# Side chains at the interface of a helical minibinder

The target is an outer membrane protein beta-barrel domain-containing protein from Flavobacteriaceae.

Target sequence: MKKITLLVITILATTTSFAQFDLFGVRAGINMSNLNYESNVPSGNAHRNGFVVGFTAQYGITEKFSIAPEIQYSAEGAKDEALRIDYLNLPVFFKYTMWEKVSVGLGPQMGLKIHEYEDGFRNLVFSGVVGAEYIFLDDFYVDVRYVYGFSNVYDDDQPLEASNHNIQVGVGIKIF

Starting minibinder, 67 residues: WEELMAQLEVMRSQVRAFRARRRERREEMEESPDEEERRRIEEELEAEEARLAATLAAQLVELVRRL

The two are predicted to dock like this:
């Protein structure tokens, strides 16, 4: 391999690393989740209060518009143990900064089932997320999000159909 | 209230210390012509970042549980 090729790769890698993300942070919060059924509501279908913890990155596309992928562990589903589902969530936010400290955003989210208390739930679900965040003390932020599930949480071979939805309040800290 | 602010200040201090070290190490990396040295510095920063992220996650979870 020629030295010129190595030099170009090194420059691109350095440039890519420098511009790789504008923000990296950690977030934790509270879920208020529930299952929304099409027809018959199972006994015990009430809010599940759970937690979320995860990591977030943000890439500025313009001065006010950015994209923010996240990876989160999230306790969701309904209050009854049989209706509880734990997901690994992968939201991708498209954020608009209204002021330096205030942003709103929306985007898709993919959920991978990592734990269910009873059998019958689907491994992969899709949702939409909308929310707002506020930066305080320069290094922290608080947010509120509404997550609406588009996918049926049950496997195709189950008689029930339901979607998951979640109101989430979080707090985060920027590492850089 | 006061306990909450103390916890936030601890976390804030940790991230600001990391940012200062990260800035210093990146300046060292830009001054070094040795690619192996630059890669080693990057690996150390990534490891430190991961440890800090894990520490902050635990602290945030505890803070949320107190609320």
């Amino acid at each position: 391999m020629k030295k010129i090729t190595l030099l170009v790769i090194t420059i691109l890698a350095t440039t890519t690393s420098f511009a790789q993300f504008d923000l990296f942070g950690v977030r934790a919060g509270i879920n208020m989740s529930n299952l929304n059924y099409e027809s018959n509501v199972p006994s015990g279908n009430a809010h599940r209060n759970g937690f979320v913890v995860g990591f977030t990155a943000q890439y500025g596309i313009t001065e006010k518009f950015s994209i923010a992928p996240e990876i989160q562990y999230s306790a969701e589903g309904a209050k009854d143990e049989a209706l509880r589902i734990d997901y690994l969530n992968l939201p991708v936010f498209f954020k608009y900064t209204m002021w330096e400290k205030v942003s709103v955003g929306l985007g898709p989210q993919m959920g991978l089932k990592i734990h269910e208390y009873e059998d019958g739930f689907r491994n992969l679900v899709f949702s939409g997320v909308v929310g707002a965040e506020y930066i305080f003390l320069d290094d922290f932020y608080v947010d509120v999000r509404y997550v609406y599930g588009f996918s049926n949480v049950y496997d195709d071979d189950q008689p029930l159909e339901a979607s998951n939805h979640n109101i989430q309040v979080g707090v985060g800290i920027k590492i850089f | 209230w006061e306990e909450l602010m103390a916890q936030l200040e601890v976390m804030r201090s940790q991230v600001r210390a990391f940012r200062a070290r990260r800035r210093e190490r990146r300046e060292e990396m830009e001054e070094s012509p040795d690619e192996e040295e630059r890669r080693r510095i990057e690996e150390e920063l990534e490891a430190e970042e991961a440890r800090l992220a894990a520490t902050l996650a635990a602290q945030l979870v505890e803070l949320v549980r107190r609320l």

All structures and binding outcomes here are computed predictions, not measurements.

## The two helices and the target's strands

Round 1 tries V15P/R22H/E42Y/E49V, which is predicted to hurt binding relative to the starting design. In that design, the current lead, V15 on helix 1 rests against target I173 and I175, while R22 and helix 2's E49 both touch target F176. E42 has no steady contact. The variant cannot be placed reliably on the target. Proline disrupts helices, making V15P the likeliest culprit, though the four mutations cannot be separated.

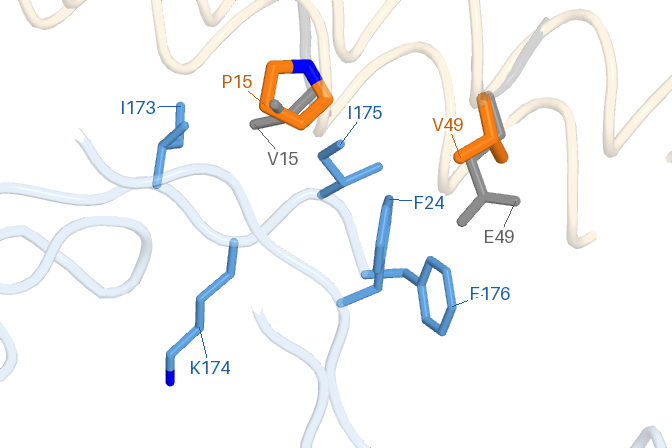
V15P and E49V overlaid on the earlier pose near target F24, I173, I175 and F176, with old side chains gray, new ones orange and target residues blue. These views use one predicted model apiece and draw its polar contacts as dashes; a bond that most other predictions lack is treated as absent in the text.

In round 2, F18Y/R38T/L52R/L56M sharply lowers predicted binding. Binder F18, L56 and, marginally, L52 gather around target I175, while R38 has no steady partner. No dependable complex emerges, so the new contacts are unknown. Plausibly, a hydroxyl and a positive charge are costly beside this nonpolar patch, which cannot replace their hydrogen bonds to water.

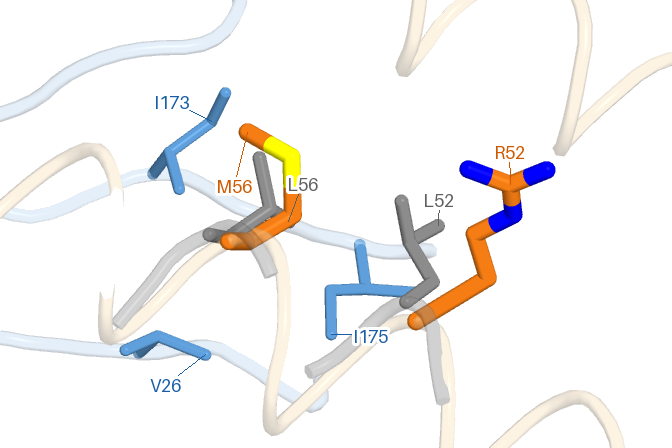
L56M and L52R overlaid on the earlier pose, with target V26, I173 and I175.

Round 3 brings R16K/E49P/L60R/V64A, with modelled binding likely far worse than the current lead's. Along helix 2, the lead's L60 and V64 cover the target strand from V26 to I30, while R16 on helix 1 pairs with target D139. The variant's placement is uncertain. Lysine keeps the charge at 16, so suspicion falls on helix 2, which gains a proline and loses hydrophobic bulk.

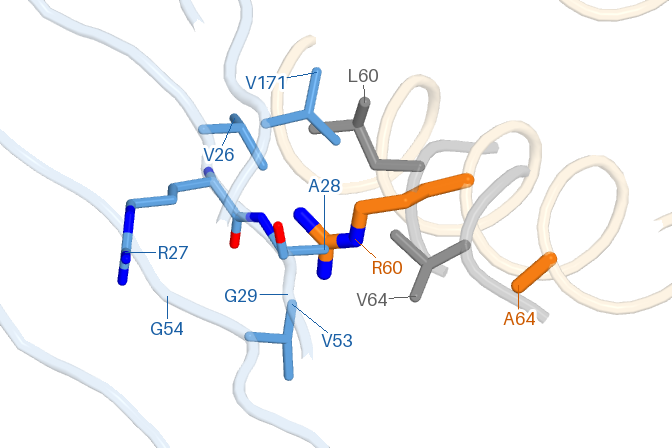
L60R and V64A on the earlier pose, beside target V26, R27, A28 and G29.

Consider E35D/L56D in round 4. It is predicted to hurt binding. Binder E35 makes no lasting contact, whereas L56 nestles among target V26, I173 and I175. The variant finds no convincing binding position, probably because aspartate is too short to fill that space and costly to bury.

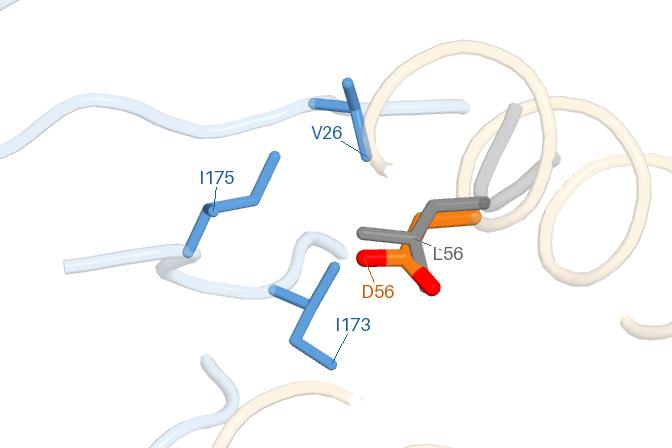
L56D with target V26, I173 and I175.

## Helix 1 and the acidic loop

In round 5, R12Q/E48Q keeps predicted binding about steady. Binder R12 lies against target D139 and F140 and forms a salt bridge with D139. Q12 retains the packing and instead hydrogen bonds to target D139 and the L137 backbone. Position 48 has no steady contact before or after. Elsewhere, binder R16 gains a salt bridge to target D138, and binder L56 loses target V26. The new polar contacts may offset the losses, but neither mutation is carried forward.

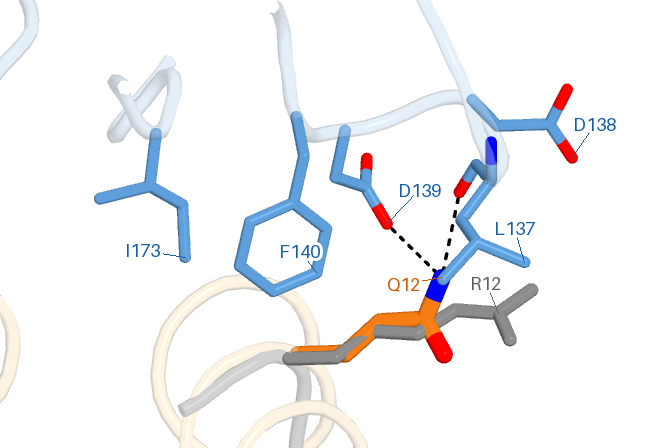
R12Q with target L137, D138, D139 and F140.

For V15W/R16K in round 6, computed binding is likely far weaker than the current lead's. The lead's compact V15 fits against target I173 and I175, next to the salt bridge between binder R16 and target D139. Lysine could in principle preserve that bridge, whereas tryptophan needs much more room than valine. Crowding is a reasonable inference, although there is no trustworthy complex to confirm it.

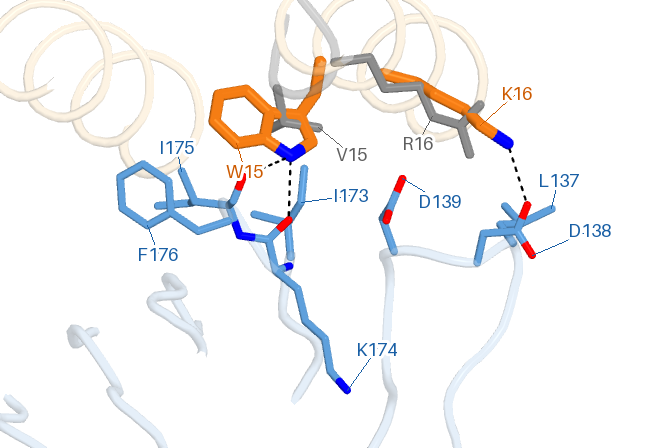
V15W and R16K with target D138, D139, I173 and I175.

Let's talk about M11I/R19L, round 7. It is predicted to hurt binding badly. Binder M11 touches target F140 and I173. Binder R19 forms a salt bridge with target D139 and hydrogen bonds to the backbone of target K174 and I175. A leucine side chain can do neither, which may explain why the variant has no clear docking position, though M11I could contribute.

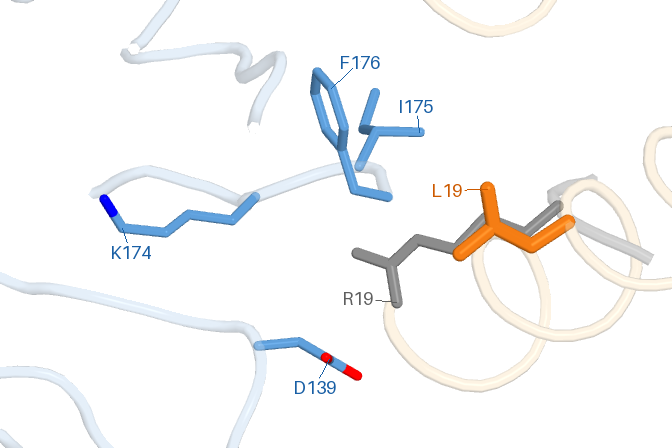
R19L with target D139, K174, I175 and F176.

## Helix 2 along the hydrophobic surface

In round 8, L56F/V61A lowers predicted binding. The lead's L56 lies between target V26, I173 and I175, and its V61 meets target V53. The variant's bound arrangement is unresolved. Both replacements are nonpolar, suggesting that shape matters too: a rigid ring may fit poorly at 56, or alanine may fall short at 61.

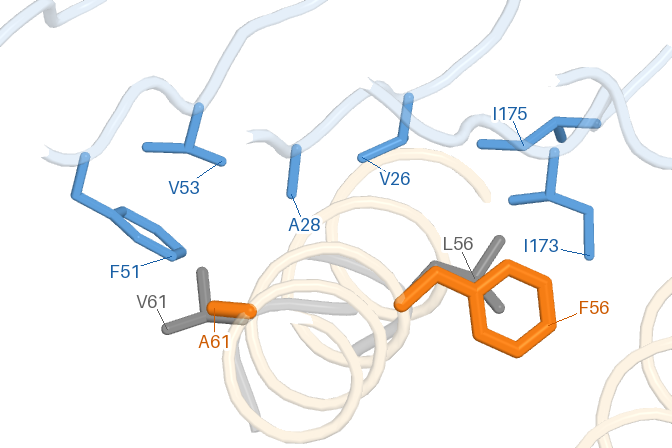
L56F and V61A with target V26, V53, I173 and I175.

With M11N/L60M in round 9, modelled binding likely falls below the current lead's. Binder M11 originally contacts target F140 and I173, and binder L60 contacts target V26 and R27. The new contacts cannot be assigned with confidence. Asparagine is short and polar for a site beside an aromatic ring, and methionine is more flexible than leucine, so either could loosen the fit.

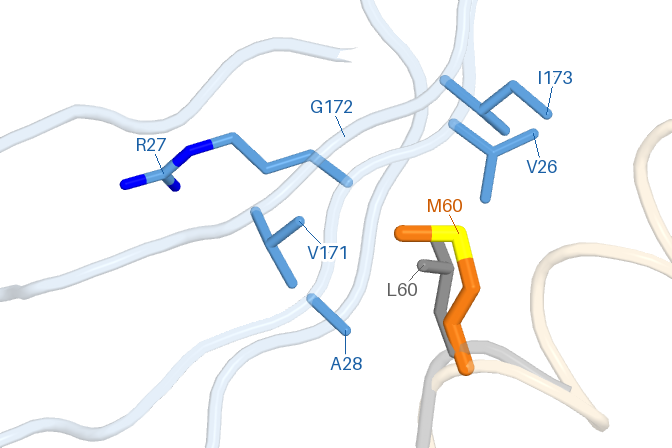
L60M overlaid on the earlier pose, near target V26, R27, A28 and I173.

Take E49Q/A57G in round 10. It leaves predicted binding essentially unchanged. Binder Q49 leans on target F24 and F176 just as E49 does, suggesting that the negative charge is dispensable. Binder A57 grazes target V26 and V53, while G57 grazes only V26. Packing of binder R19 against target I175, and of binder L56 against target V26, also disappears. The starting design remains the lead.

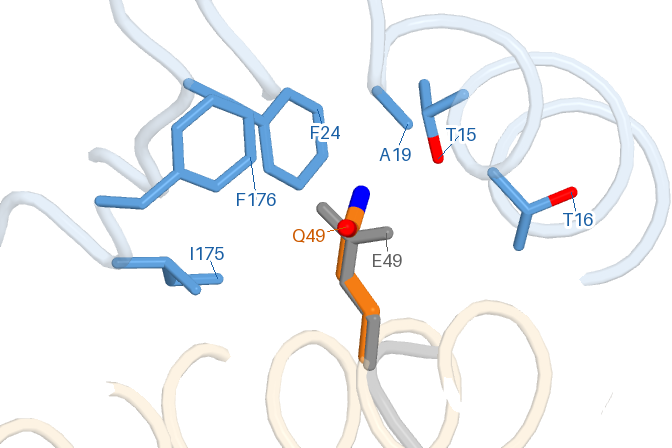
E49Q near target F24, I175 and F176, with the old binder overlaid on the new pose.

## Around target I173 and I175

In round 11, R12E/V15K greatly lowers predicted binding. Glutamate replaces a salt bridge partner of target D139 with a like charge, and lysine brings a charge to where valine meets target I173 and I175. No reliable complex results. Since the variant with neutral Q12 holds steady, repulsion or a poorly accommodated lysine is a better explanation than loss of the bridge alone.

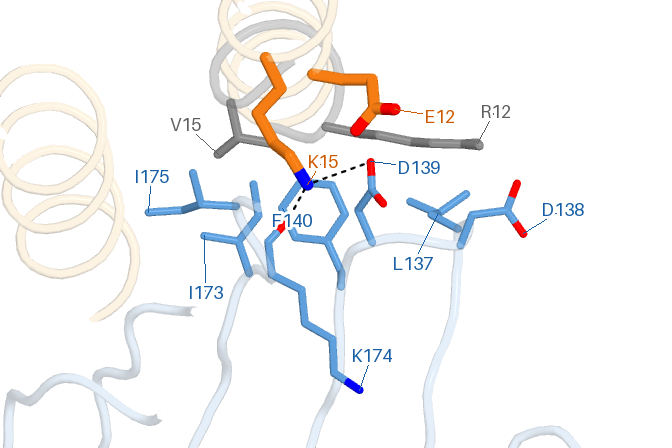
V15K and R12E with target D139, F140, I173 and I175.

Round 12 tests V15Y/R22Y/L52E/L60D, and binding is expected to be far worse than the current lead's. In the lead, V15 contacts target I173 and I175, R22 meets target F176, L52 brushes target I175, and L60 covers target V26 and R27. The variant cannot be positioned securely. Tyrosine may crowd position 15, while two acids in place of leucines probably spoil the binder's hydrophobic face.

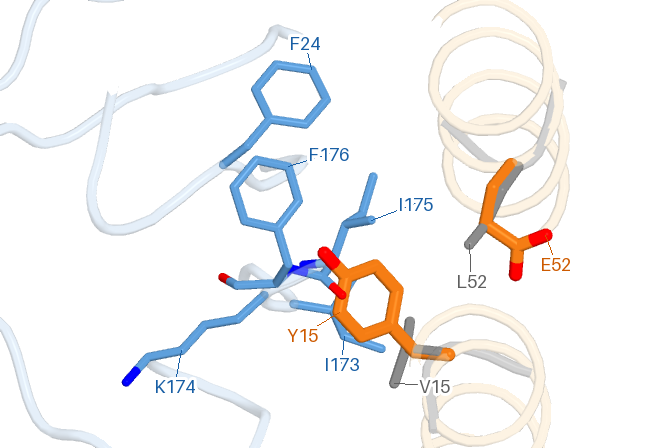
V15Y and L52E on the earlier pose, near target F24, I173, I175 and F176.

Now consider M11Y/R12L/L56W/L60Y, round 13. It is predicted to damage binding severely. The lead's M11, L56 and L60 fit against a surface that includes target F140, I173 and V26, and all three become large aromatics. Leucine at 12 also cannot bond to target D139 as arginine or glutamine can. Overpacking and the missing polar contact are plausible causes, but the variant offers no credible bound structure to inspect.

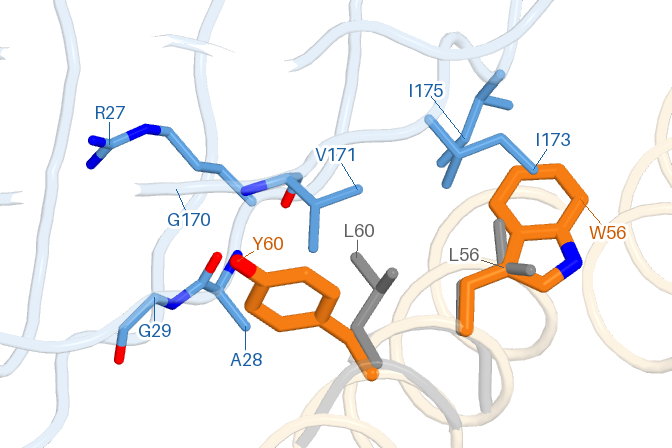
L60Y and L56W on the earlier pose, with target R27, A28, I173 and I175.

## Helix 2 near target F24 and F55

In round 14, E35K/A53K/A57D/L60S cuts predicted binding steeply. Binder E35 has no steady partner, but A53 sits against target F55, A57 skims target V26 and V53, and L60 lies over target V26 and R27. Where the variant would sit is unclear. Making three nonpolar positions charged or polar probably leaves helix 2 mismatched to this largely oily surface.

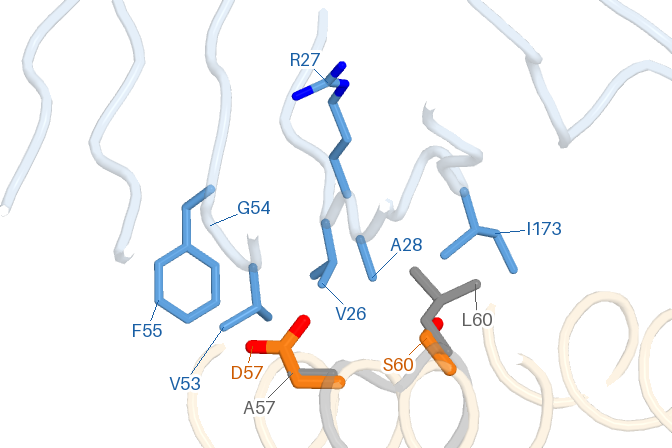
L60S and A57D overlaid on the earlier pose, with target V26, R27, V53 and F55.

For E49L/A54F in round 15, modelled binding is likely better than the current lead's. Binder L49 keeps glutamate's contacts with target F24 and F176 and adds target I175. Binder A54 has no steady contact, but F54 reaches target F55. Leucine suits the nonpolar surroundings, and the ring extends the interface from a previously unused position. Either or both may account for the gain, and both are carried forward in the new lead.

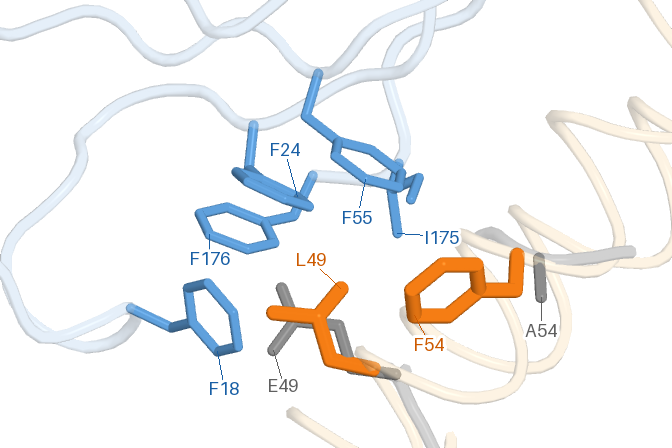
E49L and A54F with target F24, F55, I175 and F176.

Let's talk about L8V/A53E/L56V/V61A in round 16. It is predicted to hurt binding greatly compared with the new lead. Binder L8 touches target F140, L56 meets target V26, I173 and I175, and V61 meets target V53. All three shrink, while A53E puts an acid beside target F55. The variant has no well-defined placement, and lost packing and a buried charge are both possible causes.

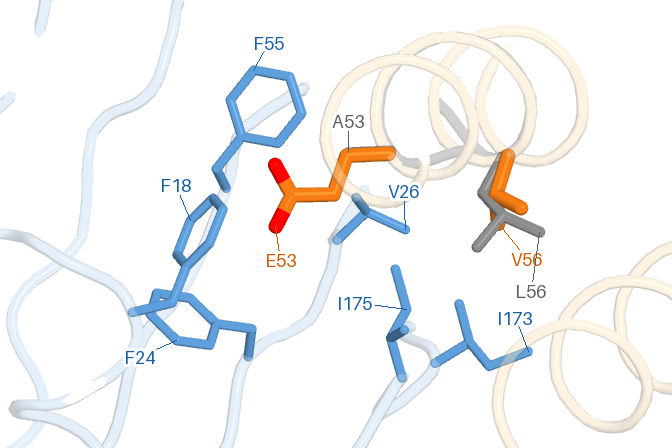
A53E and L56V with target V26, F55, I173 and I175.

In round 17, W1S/R16H/A53S/L63F raises predicted binding by a large margin. Binder L63 only brushes target V171, whereas F63 packs against it. Binder H16 replaces arginine's salt bridge to target D139 with a hydrogen bond, S53 keeps alanine's contact with target F55, and position 1 has no steady contact either way. Binder M11 loses target I173, and binder R19 no longer packs against target I175. The ring at 63 may help, but these contacts do not fully explain so large a gain, and no mutation is isolated. All four are kept.

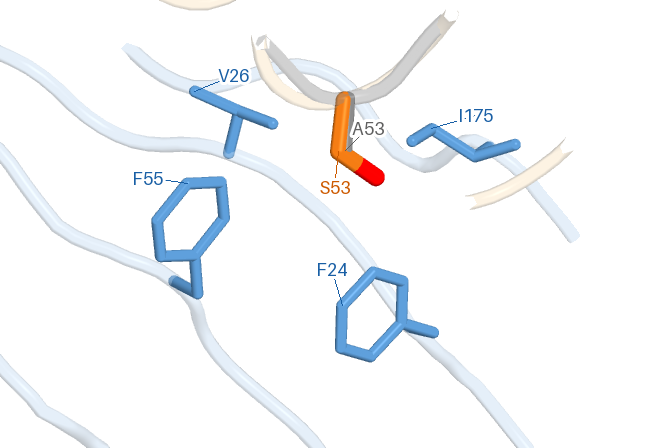
A53S near target F24, V26 and F55, with the old binder overlaid on the new pose.

## The whole interface

The best design overall carries W1S/R16H/E49L/A53S/A54F/L63F. It is predicted to bind far better than the starting design, and its interface is modelled with confidence.

Final sequence: SEELMAQLEVMRSQVHAFRARRRERREEMEESPDEEERRRIEEELEAELARLSFTLAAQLVEFVRRL

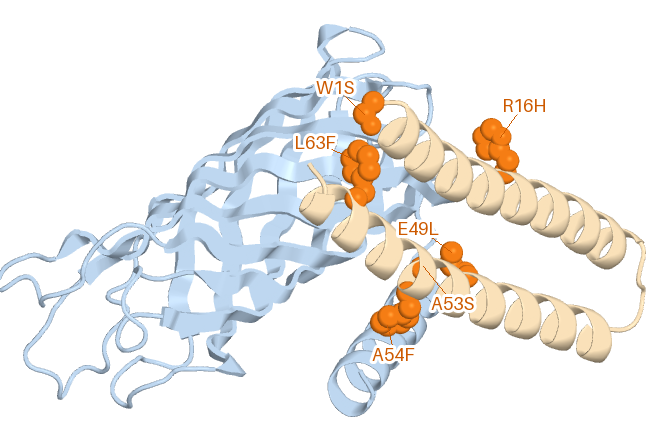
The final complex, with the target pale blue, the binder pale orange and side chains that differ from the start as orange spheres.

Against this target, the predictions favor a closely fitted hydrophobic face. At its center, binder V15 and L56 meet target I173 and I175, while binder L60, V61 and V64 cover the strands around target V26 to I30, F51 and V53. On helix 1, L8 and M11 contact target F140, F18 contacts target I175, and R22 contacts target F176.

Added hydrophobic surface appears most welcome around that center: leucine at 49 by target F24, I175 and F176, phenylalanine at 63 on target V171, and phenylalanine at 54, which in the final complex reaches target V8, I9 and F55. Binder position 53 seems to suit a small residue, alanine or serine.

At the acidic loop, the predictions favor hydrogen bond donors. Binder R19 links target D139 to the backbone of the nearby strand and looks worth preserving. Arginine or glutamine at 12, and arginine or histidine at 16, can also engage target D139.

The predictions disfavor prolines within the helices, charges at binder positions 15, 52, 53, 56, 57 and 60, an acid facing target D139, large rings at 15, 56 or 60, and trimming of the hydrophobic side chains. Because every round changes several residues, each of these preferences is an inference from combinations.